# An antibody Fv against a small CPxCG-related zinc finger protein

The target is a small CPxCG-related zinc finger protein from Haladaptatus pallidirubidus, or possibly one domain of it.

Target sequence: MTCPDCGEERLSFVVPSELREDVPGEPISVLLCPHCLQLEPVEDPNTEFTDFTTLSDALPKDEDTAAAMALAAALLSSLALHRQHIDALLDRVEAAGVDPLLVLDRLADDPELEPNFDIESRRRQLLQLRE

The binder is an antibody Fv, numbered sequentially along each chain.

Starting design: VH: DVQLQESGPSLVKPSQTLSLTCSVTGDSKKVDDASWIRKFPGNRLEYMGYVEDERNTYYNPSLKSRISITRDTSKNQYYLDLNSVTTEDTATYYCANYLGLYWGQGTLVTVSA VL: DIVLTQSPATLSVTPGNSVSLSCRASQSIGTSLHWYQQKSHESPRLLIKYASKLLSGIPSRFRGRGRGTRFRLSINSVETEDFGMYFCQQDKEPLLTFGGGTKLEIK

Structure prediction before any mutation:
Amino acid sequence: MTCPDCGEERLSFVVPSELREDVPGEPISVLLCPHCLQLEPVEDPNTEFTDFTTLSDALPKDEDTAAAMALAAALLSSLALHRQHIDALLDRVEAAGVDPLLVLDRLADDPELEPNFDIESRRRQLLQLRE
Amino acid sequence: DVQLQESGPSLVKPSQTLSLTCSVTGDSKKVDDASWIRKFPGNRLEYMGYVEDERNTYYNPSLKSRISITRDTSKNQYYLDLNSVTTEDTATYYCANYLGLYWGQGTLVTVSA
Amino acid sequence: DIVLTQSPATLSVTPGNSVSLSCRASQSIGTSLHWYQQKSHESPRLLIKYASKLLSGIPSRFRGRGRGTRFRLSINSVETEDFGMYFCQQDKEPLLTFGGGTKLEIK
Repeated sequence: MTCPDCGEERLSFVVPSELREDVPGEPISVLLCPHCLQLEPVEDPNTEFTDFTTLSDALPKDEDTAAAMALAAALLSSLALHRQHIDALLDRVEAAGVDPLLVLDRLADDPELEPNFDIESRRRQLLQLRE
Repeated sequence: DVQLQESGPSLVKPSQTLSLTCSVTGDSKKVDDASWIRKFPGNRLEYMGYVEDERNTYYNPSLKSRISITRDTSKNQYYLDLNSVTTEDTATYYCANYLGLYWGQGTLVTVSA
Repeated sequence: DIVLTQSPATLSVTPGNSVSLSCRASQSIGTSLHWYQQKSHESPRLLIKYASKLLSGIPSRFRGRGRGTRFRLSINSVETEDFGMYFCQQDKEPLLTFGGGTKLEIK
């Protein structure tokens, strides 16, 4: 499906069952734009599924940790609207031994990503929030 | 150190638009968002809305038809526009960052004929 | 909307005594409850975030506790600079809401 924000082709991802409650709407699957990180939950996908680790080399190698981090990054489109979900996902990333702020820095440097929000601004907000 | 300061009219007539500015000075990179909160006579606080980026806003549903919150990153300023005001909009208006770490001094706006 | 109910509305105390202020949420908000102090003619000041985490620079006589729907702010040995309004605020949902406040005044 084409991304409504940037026109690129969105990819389908299965949300790991342990992460579903941490995504708004508790979806089985999501459409995620690999260019701008636009996220849309879907209930009944019948398309090819993609491994979250393929979204960016900046993501952790562990598939479940990559999923948590990618979903958190997409939800940072609005920290205020998604605050509780982002916190839960980042807690999982931290529990796996990964620094989510470092991953955000690497995502900001990924030339294939142009999200519709300022990653550096979100990084500063997260630092203040989680300090 | 970071300073937030509200500015704008202290008196607005009913049916007009209330327009306020929040200016961020000092270490302004510590403020990446803004909320507007108002305090009515009687000490009731109401969250009006929030802006993170030029495109990412949230508005209190009770105000959604009349409110606009915007920012100008180059000026380190955030703006509140509230249309079609009535005397019920008389309040002290504050700007603050989302986490509530930095607040302006507040500005009293009276809506009166 | 999540409604926060604060009690008592006014609390009169002699400096040196201890007090406890109550905030009740209309539905569970986990620990997404924050406490502010506001003195006359000043802006609100964040004291405690996430029910119990004291902000840097806030005296240790302030203590928050609670989870779910019931929260308390305690002040051990109230000092004269502590008088003023205290508000709880939740951010569990995007519409942030505040309690009606407790006025702490000298007895």

The site is largely helical, with one stretch running from S77 to D87 and another from S121 to E131. It mixes arginines and glutamines with nonpolar residues such as A80, L81 and L129. Binder residues are marked heavy or light, and unmarked residues belong to the target. All structures and outcomes here come from computation, not from experiment.

## Trial 1: heavy K29L + heavy Y102F + light Y50K

Heavy K29, in CDR-H1, hydrogen-bonds to R124 through its backbone, while heavy Y102, in CDR-H3, grazes Q128. Light Y50, in CDR-L2, hydrogen-bonds to R83 and rests against L129.

The combination is predicted to bind better, and all three replacements are carried forward. Heavy L29 keeps the backbone bond and adds packing against R124, and heavy F102 stays marginal. Light K50 forms a salt bridge with D87 and a hydrogen bond to the L129 backbone. Both this charge pairing and the removal of a positive charge beside R124 could help, but the trial cannot separate them.

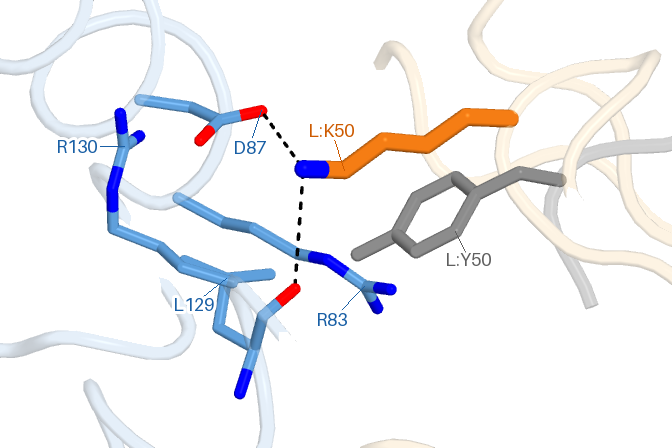
Light Y50K is shown with R83, D87, L129 and R130, the old side chain in gray, the new in orange and target residues in blue. Here and below, any dashes link polar atoms that lie close in one sampled model; a bond that most other predictions lack is treated as absent in the text.

## Trial 2: light L96F

Light L96, in CDR-L3, has no lasting contact with the target.

With phenylalanine here, the design is predicted to bind worse, and leucine stays. The ring reaches A80, but light K50 loses its bond to the L129 backbone. In this setting, the added bulk may shift the fit at a neighbor's expense.

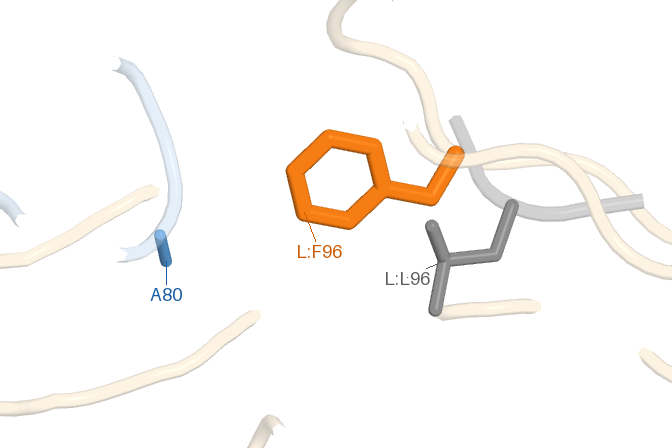
Light L96F is shown with A80.

## Trial 3: heavy Y98F

Heavy Y98, in CDR-H3, lies against A80 and R83.

Predicted binding improves, making this the best design so far. Phenylalanine keeps the same partners, and the only other change is that heavy E52 stops packing against L79. The ring evidently suffices, and removing the hydroxyl may spare the cost of burying a polar group.

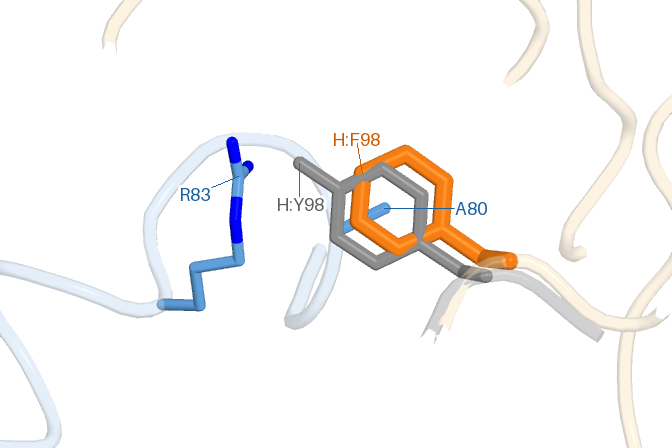
Heavy Y98F is shown with A80 and R83.

## Trial 4: heavy K30H

Heavy K30, in CDR-H1, makes a hydrogen bond from its backbone to Q128.

The histidine variant is predicted to bind worse and is set aside. It only brushes R124 and Q128, the backbone bond is gone, and heavy E52 no longer packs against R122. A backbone bond needs no particular side chain, so lysine may act indirectly by helping to position the loop.

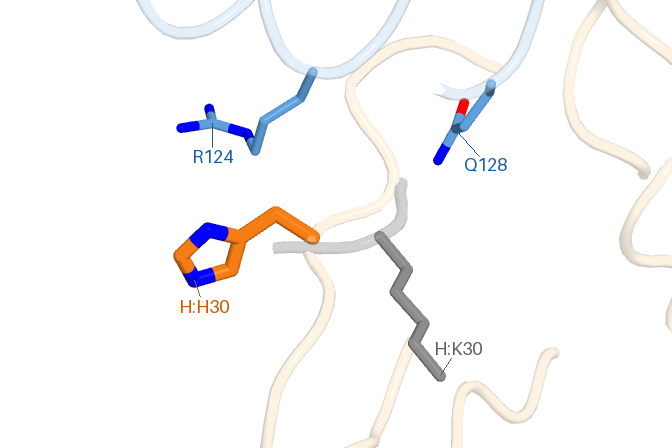
Heavy K30H is shown with R124 and Q128.

## Trial 5: heavy F102L

Heavy F102 sits at the edge of the interface, just touching Q128.

Leucine weakens predicted binding, so phenylalanine remains. Heavy L102 has no persistent target contact, heavy L29 loses its packing on R124, and light K50 loses its bond to L129. These distant effects suggest that the ring supports the binder's own shape.

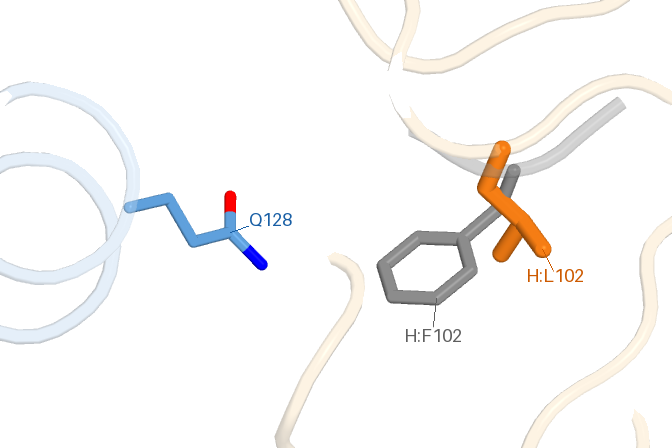
Heavy F102L is shown with Q128.

## Trial 6: heavy E52I

Heavy E52, in CDR-H2, forms a salt bridge with R122 and hydrogen bonds with S78, Q125 and the backbone of L79 and A80. It also packs against S78 and R122.

This variant is predicted to bind far worse and is discarded. No reliable bound arrangement emerges. Isoleucine has neither charge nor hydrogen-bond acceptors, so it presumably cannot link the two stretches of the site as the carboxylate does.

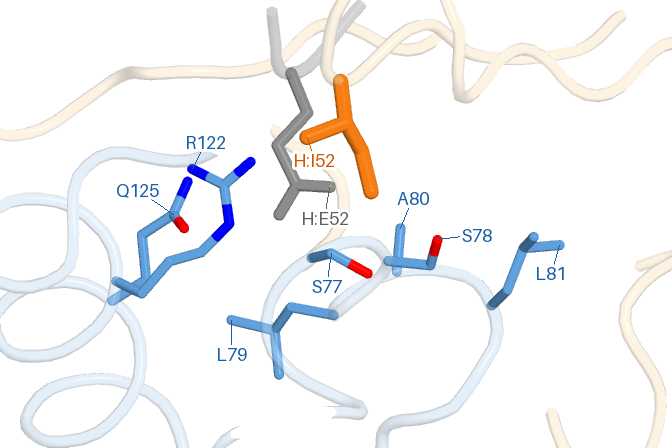
Heavy E52I is shown with nearby target residues, including S78, L79, A80, R122 and Q125.

## Trial 7: heavy K30L

In the best design so far, heavy K30 still holds Q128 through its backbone.

Predicted binding falls sharply, and lysine is retained. Leucine packs against R124 without the Q128 bond, and the loop's contacts rearrange. The heavy L29 backbone switches from R124 to S121, while heavy D32 loses its S121 bond and R124 packing. New salt bridges, from heavy D27 to R124 and heavy D32 to R122, apparently fail to compensate.

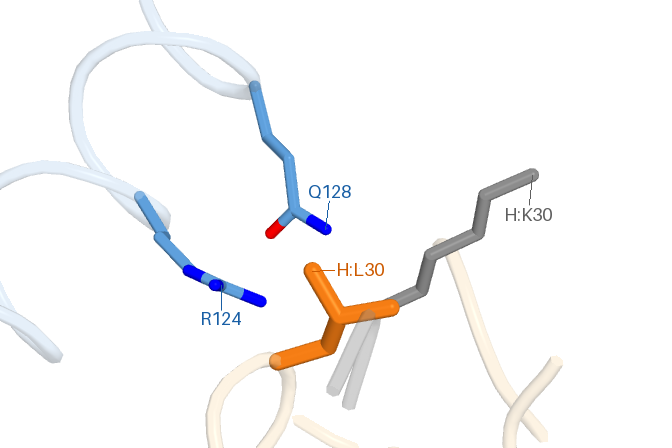
Heavy K30L is shown with R124 and Q128.

## Trial 8: heavy F98E

The ring of heavy F98 covers A80 and part of R83.

The glutamate variant is predicted to bind far worse and is not kept. Its position on the target is uncertain. Although an acid could in principle pair with R83, this spot seems to call for a broad nonpolar surface, and a charge beside A80 is probably costly to bury.

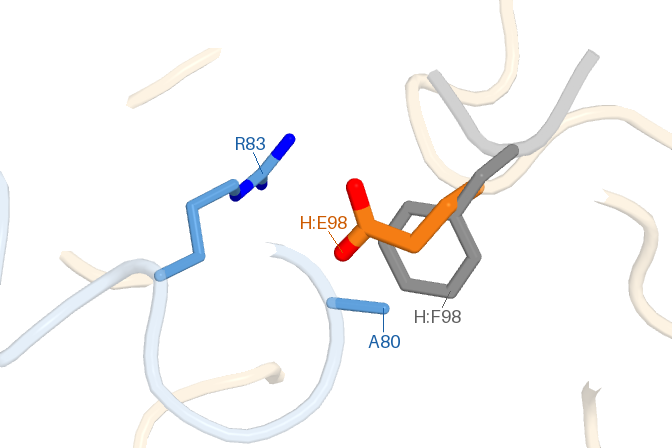
Heavy F98E is shown with A80 and R83.

## Trial 9: heavy E52Y

Heavy E52 ties S78 and the L79–A80 backbone to R122 and Q125.

Tyrosine brings a large drop in predicted binding, and glutamate stays. The complex cannot be modelled with confidence. Tyrosine can hydrogen-bond, but it is bulky and neutral. Together with isoleucine, it suggests that this position depends on a well-fitted negative charge.

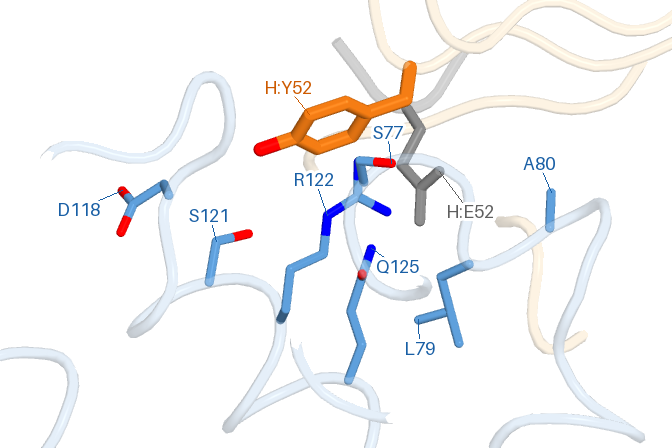
Heavy E52Y is shown with nearby target residues, including L79, A80, R122 and Q125.

## Trial 10: heavy N97D

Heavy N97, in CDR-H3, makes only glancing contact with Q128.

Despite its nearly identical shape, aspartate is predicted to bind far worse and is rejected. No dependable binding geometry is found, and the faint original contact does not explain why. The new charge, or the loss of the amide's hydrogen-bond donor, may disturb the loop.

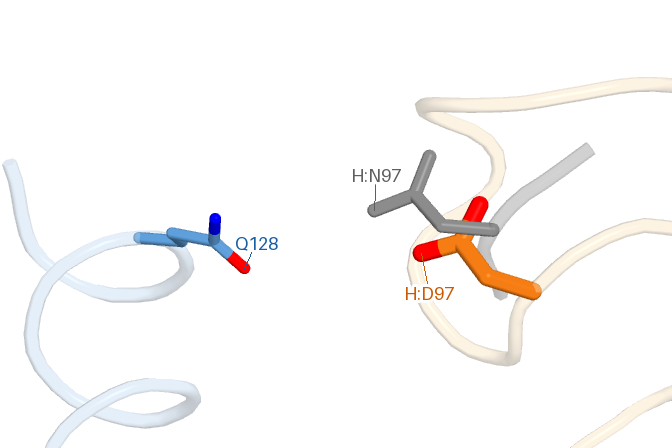
Heavy N97D is shown with Q128.

## Trial 11: light L96F

With heavy F98 now in place, light L96 just reaches R83.

Here the replacement is predicted to bind better, and it is carried forward. The ring itself only skims A80 and R83, but heavy E52 and heavy F98 gain packing on L79, and heavy L99 on R83. Hydrogen bonds from heavy E52 to Q125 and from the light D91 backbone to R83 are lost. The background differs from trial 2 only by heavy Y98F, so removing that hydroxyl may let the rings fit together.

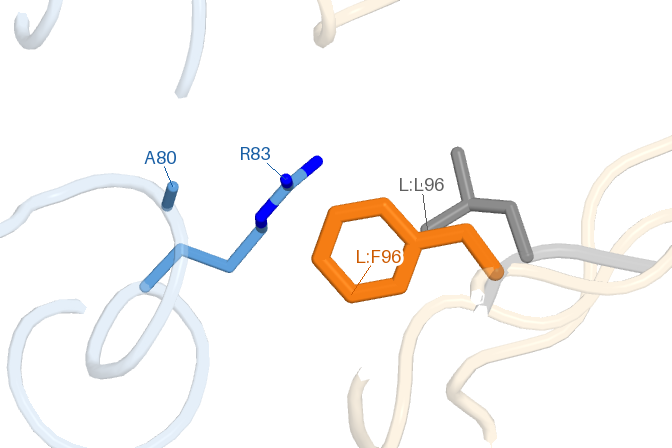
Light L96F is shown with A80 and R83.

## Trial 12: heavy L99F

Heavy L99, in CDR-H3, nestles against R83, Q128 and L129.

The larger residue is predicted to bind far worse, so leucine remains. Phenylalanine touches L79, Q125, Q128 and L129, while heavy F98 loses L79. Heavy N97 gains a bond to Q128, and the light D91 backbone regains its bond to R83. These contacts do not account for the drop, though the ring may crowd a space suited to leucine.

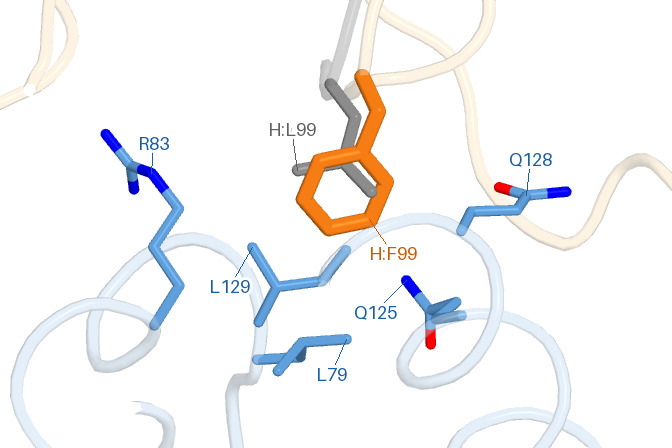
Heavy L99F is shown with L79, R83, Q125, Q128 and L129.

## Trial 13: heavy K30Y

The contact at heavy K30 remains its backbone bond to Q128.

Predicted binding is worse with tyrosine, which is not adopted. The ring makes scant contact with R124 and Q128. Heavy D32 loses its salt bridge with R124, and heavy E52 its packing on L79 and R122. Every replacement tried here loses the Q128 bond, consistent with lysine helping to seat the loop.

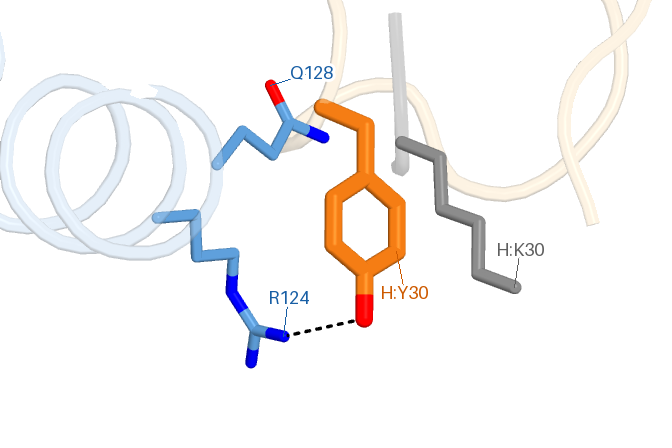
Heavy K30Y is shown with R124 and Q128.

## Trial 14: heavy Y50D + light D91R + light F96L

Heavy Y50, in CDR-H2, rests on A80. Light D91, in CDR-L3, packs against R83, forms a salt bridge with it and bonds to Q84 through its backbone. Light F96 lightly touches A80 and R83.

Together the replacements are predicted to bind far worse, and none is kept. The model yields no trustworthy complex. Arginine facing R83 would turn attraction into repulsion, and A80 would lose its aromatic neighbors, but no single replacement can be blamed.

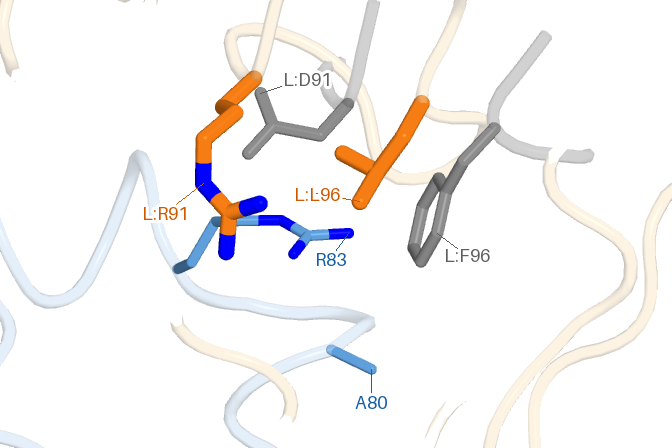
Light D91R and light F96L are shown with A80 and R83.

## Trial 15: light P94D

Light P94, in CDR-L3, leans against L81.

The aspartate variant is predicted to bind better and becomes the best design so far. The new residue hardly meets L81. Heavy E52 gains packing on A80 and recovers its Q125 bond, and the light D91 backbone bonds to R83 again, while the packing gained in trial 11 recedes. Aspartate forms no salt bridge with the target, so the benefit may come from freeing the loop of proline's constraint.

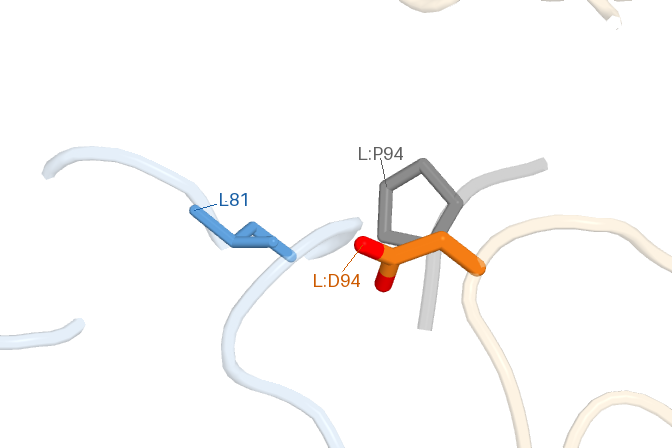
Light P94D is shown with L81.

## Trial 16: heavy L99K

Heavy L99 now packs against Q128 and L129.

Lysine is predicted to bind far worse and is dropped. Where this variant would sit is unclear. A charged tip probably suits the nonpolar contact with L129 poorly. Along with phenylalanine, it suggests that both size and hydrophobicity matter here.

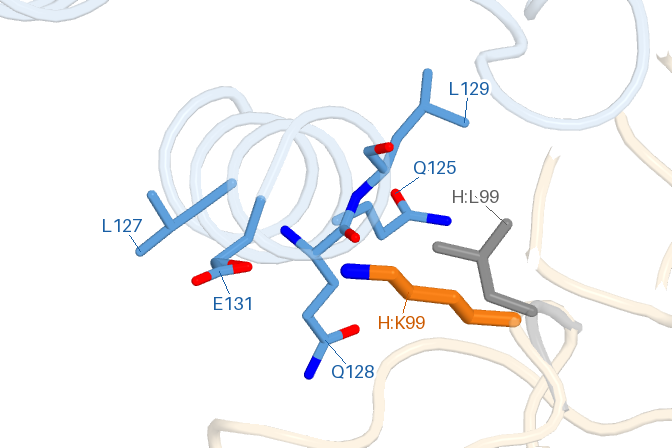
Heavy L99K, laid onto the earlier design's pose, is shown with Q125, L127, Q128, L129 and E131.

## Trial 17: heavy F102Y

Heavy F102 still has only a faint contact with Q128.

Predicted binding is essentially unchanged, and the design keeps phenylalanine. Tyrosine grazes Q128 in the same way. Given the result with leucine, the ring appears to matter and the hydroxyl does not, so heavy Y102F probably contributed little in trial 1.

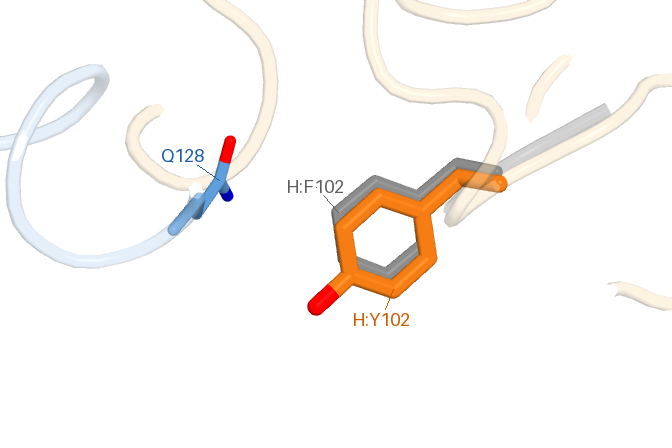
Heavy F102Y is shown with Q128.

## The resulting design

The best design overall comes from trial 15 and carries heavy K29L + heavy Y98F + heavy Y102F + light Y50K + light P94D + light L96F. It is predicted to bind far better than the start, with a confidently modelled interface.

Final design: VH: DVQLQESGPSLVKPSQTLSLTCSVTGDSLKVDDASWIRKFPGNRLEYMGYVEDERNTYYNPSLKSRISITRDTSKNQYYLDLNSVTTEDTATYYCANFLGLFWGQGTLVTVSA VL: DIVLTQSPATLSVTPGNSVSLSCRASQSIGTSLHWYQQKSHESPRLLIKKASKLLSGIPSRFRGRGRGTRFRLSINSVETEDFGMYFCQQDKEDLFTFGGGTKLEIK

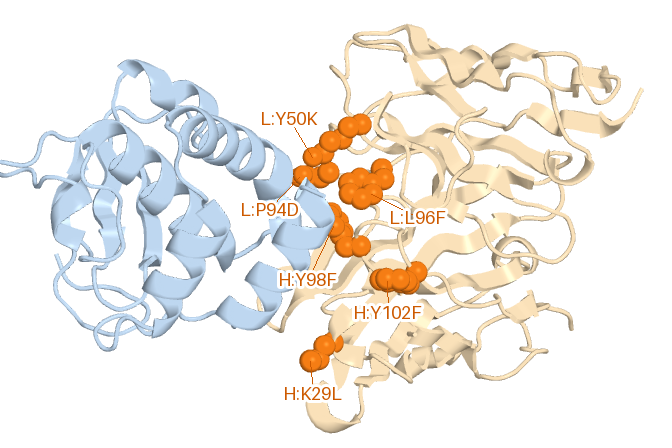
The whole final complex is shown with the target in pale blue, the binder in pale orange and side chains that differ from the start as orange spheres.

## What this target wants from a binder

The predictions favor acids facing the target's arginines: heavy E52 and heavy D53 at R122, heavy D32 at R124, and light D91 at R83. Only heavy E52 is tested alone, and its carboxylate also engages the L79–A80 backbone. Light K50 supplies the opposite charge for D87.

Among these polar contacts, the models favor closely fitted nonpolar groups, with heavy F98 over A80 and R83 and heavy L99 against Q128 and L129. Light F96 helps only once heavy F98 is present. Around this core, they prefer heavy K30, a neutral heavy N97, an aromatic ring at heavy 102 and aspartate over proline at light 94.

The predictions argue against removing the carboxylate at heavy 52, placing charges at heavy 97, 98 or 99, enlarging heavy L99 to a ring, and trading the backbone bond at heavy 30 for side-chain packing.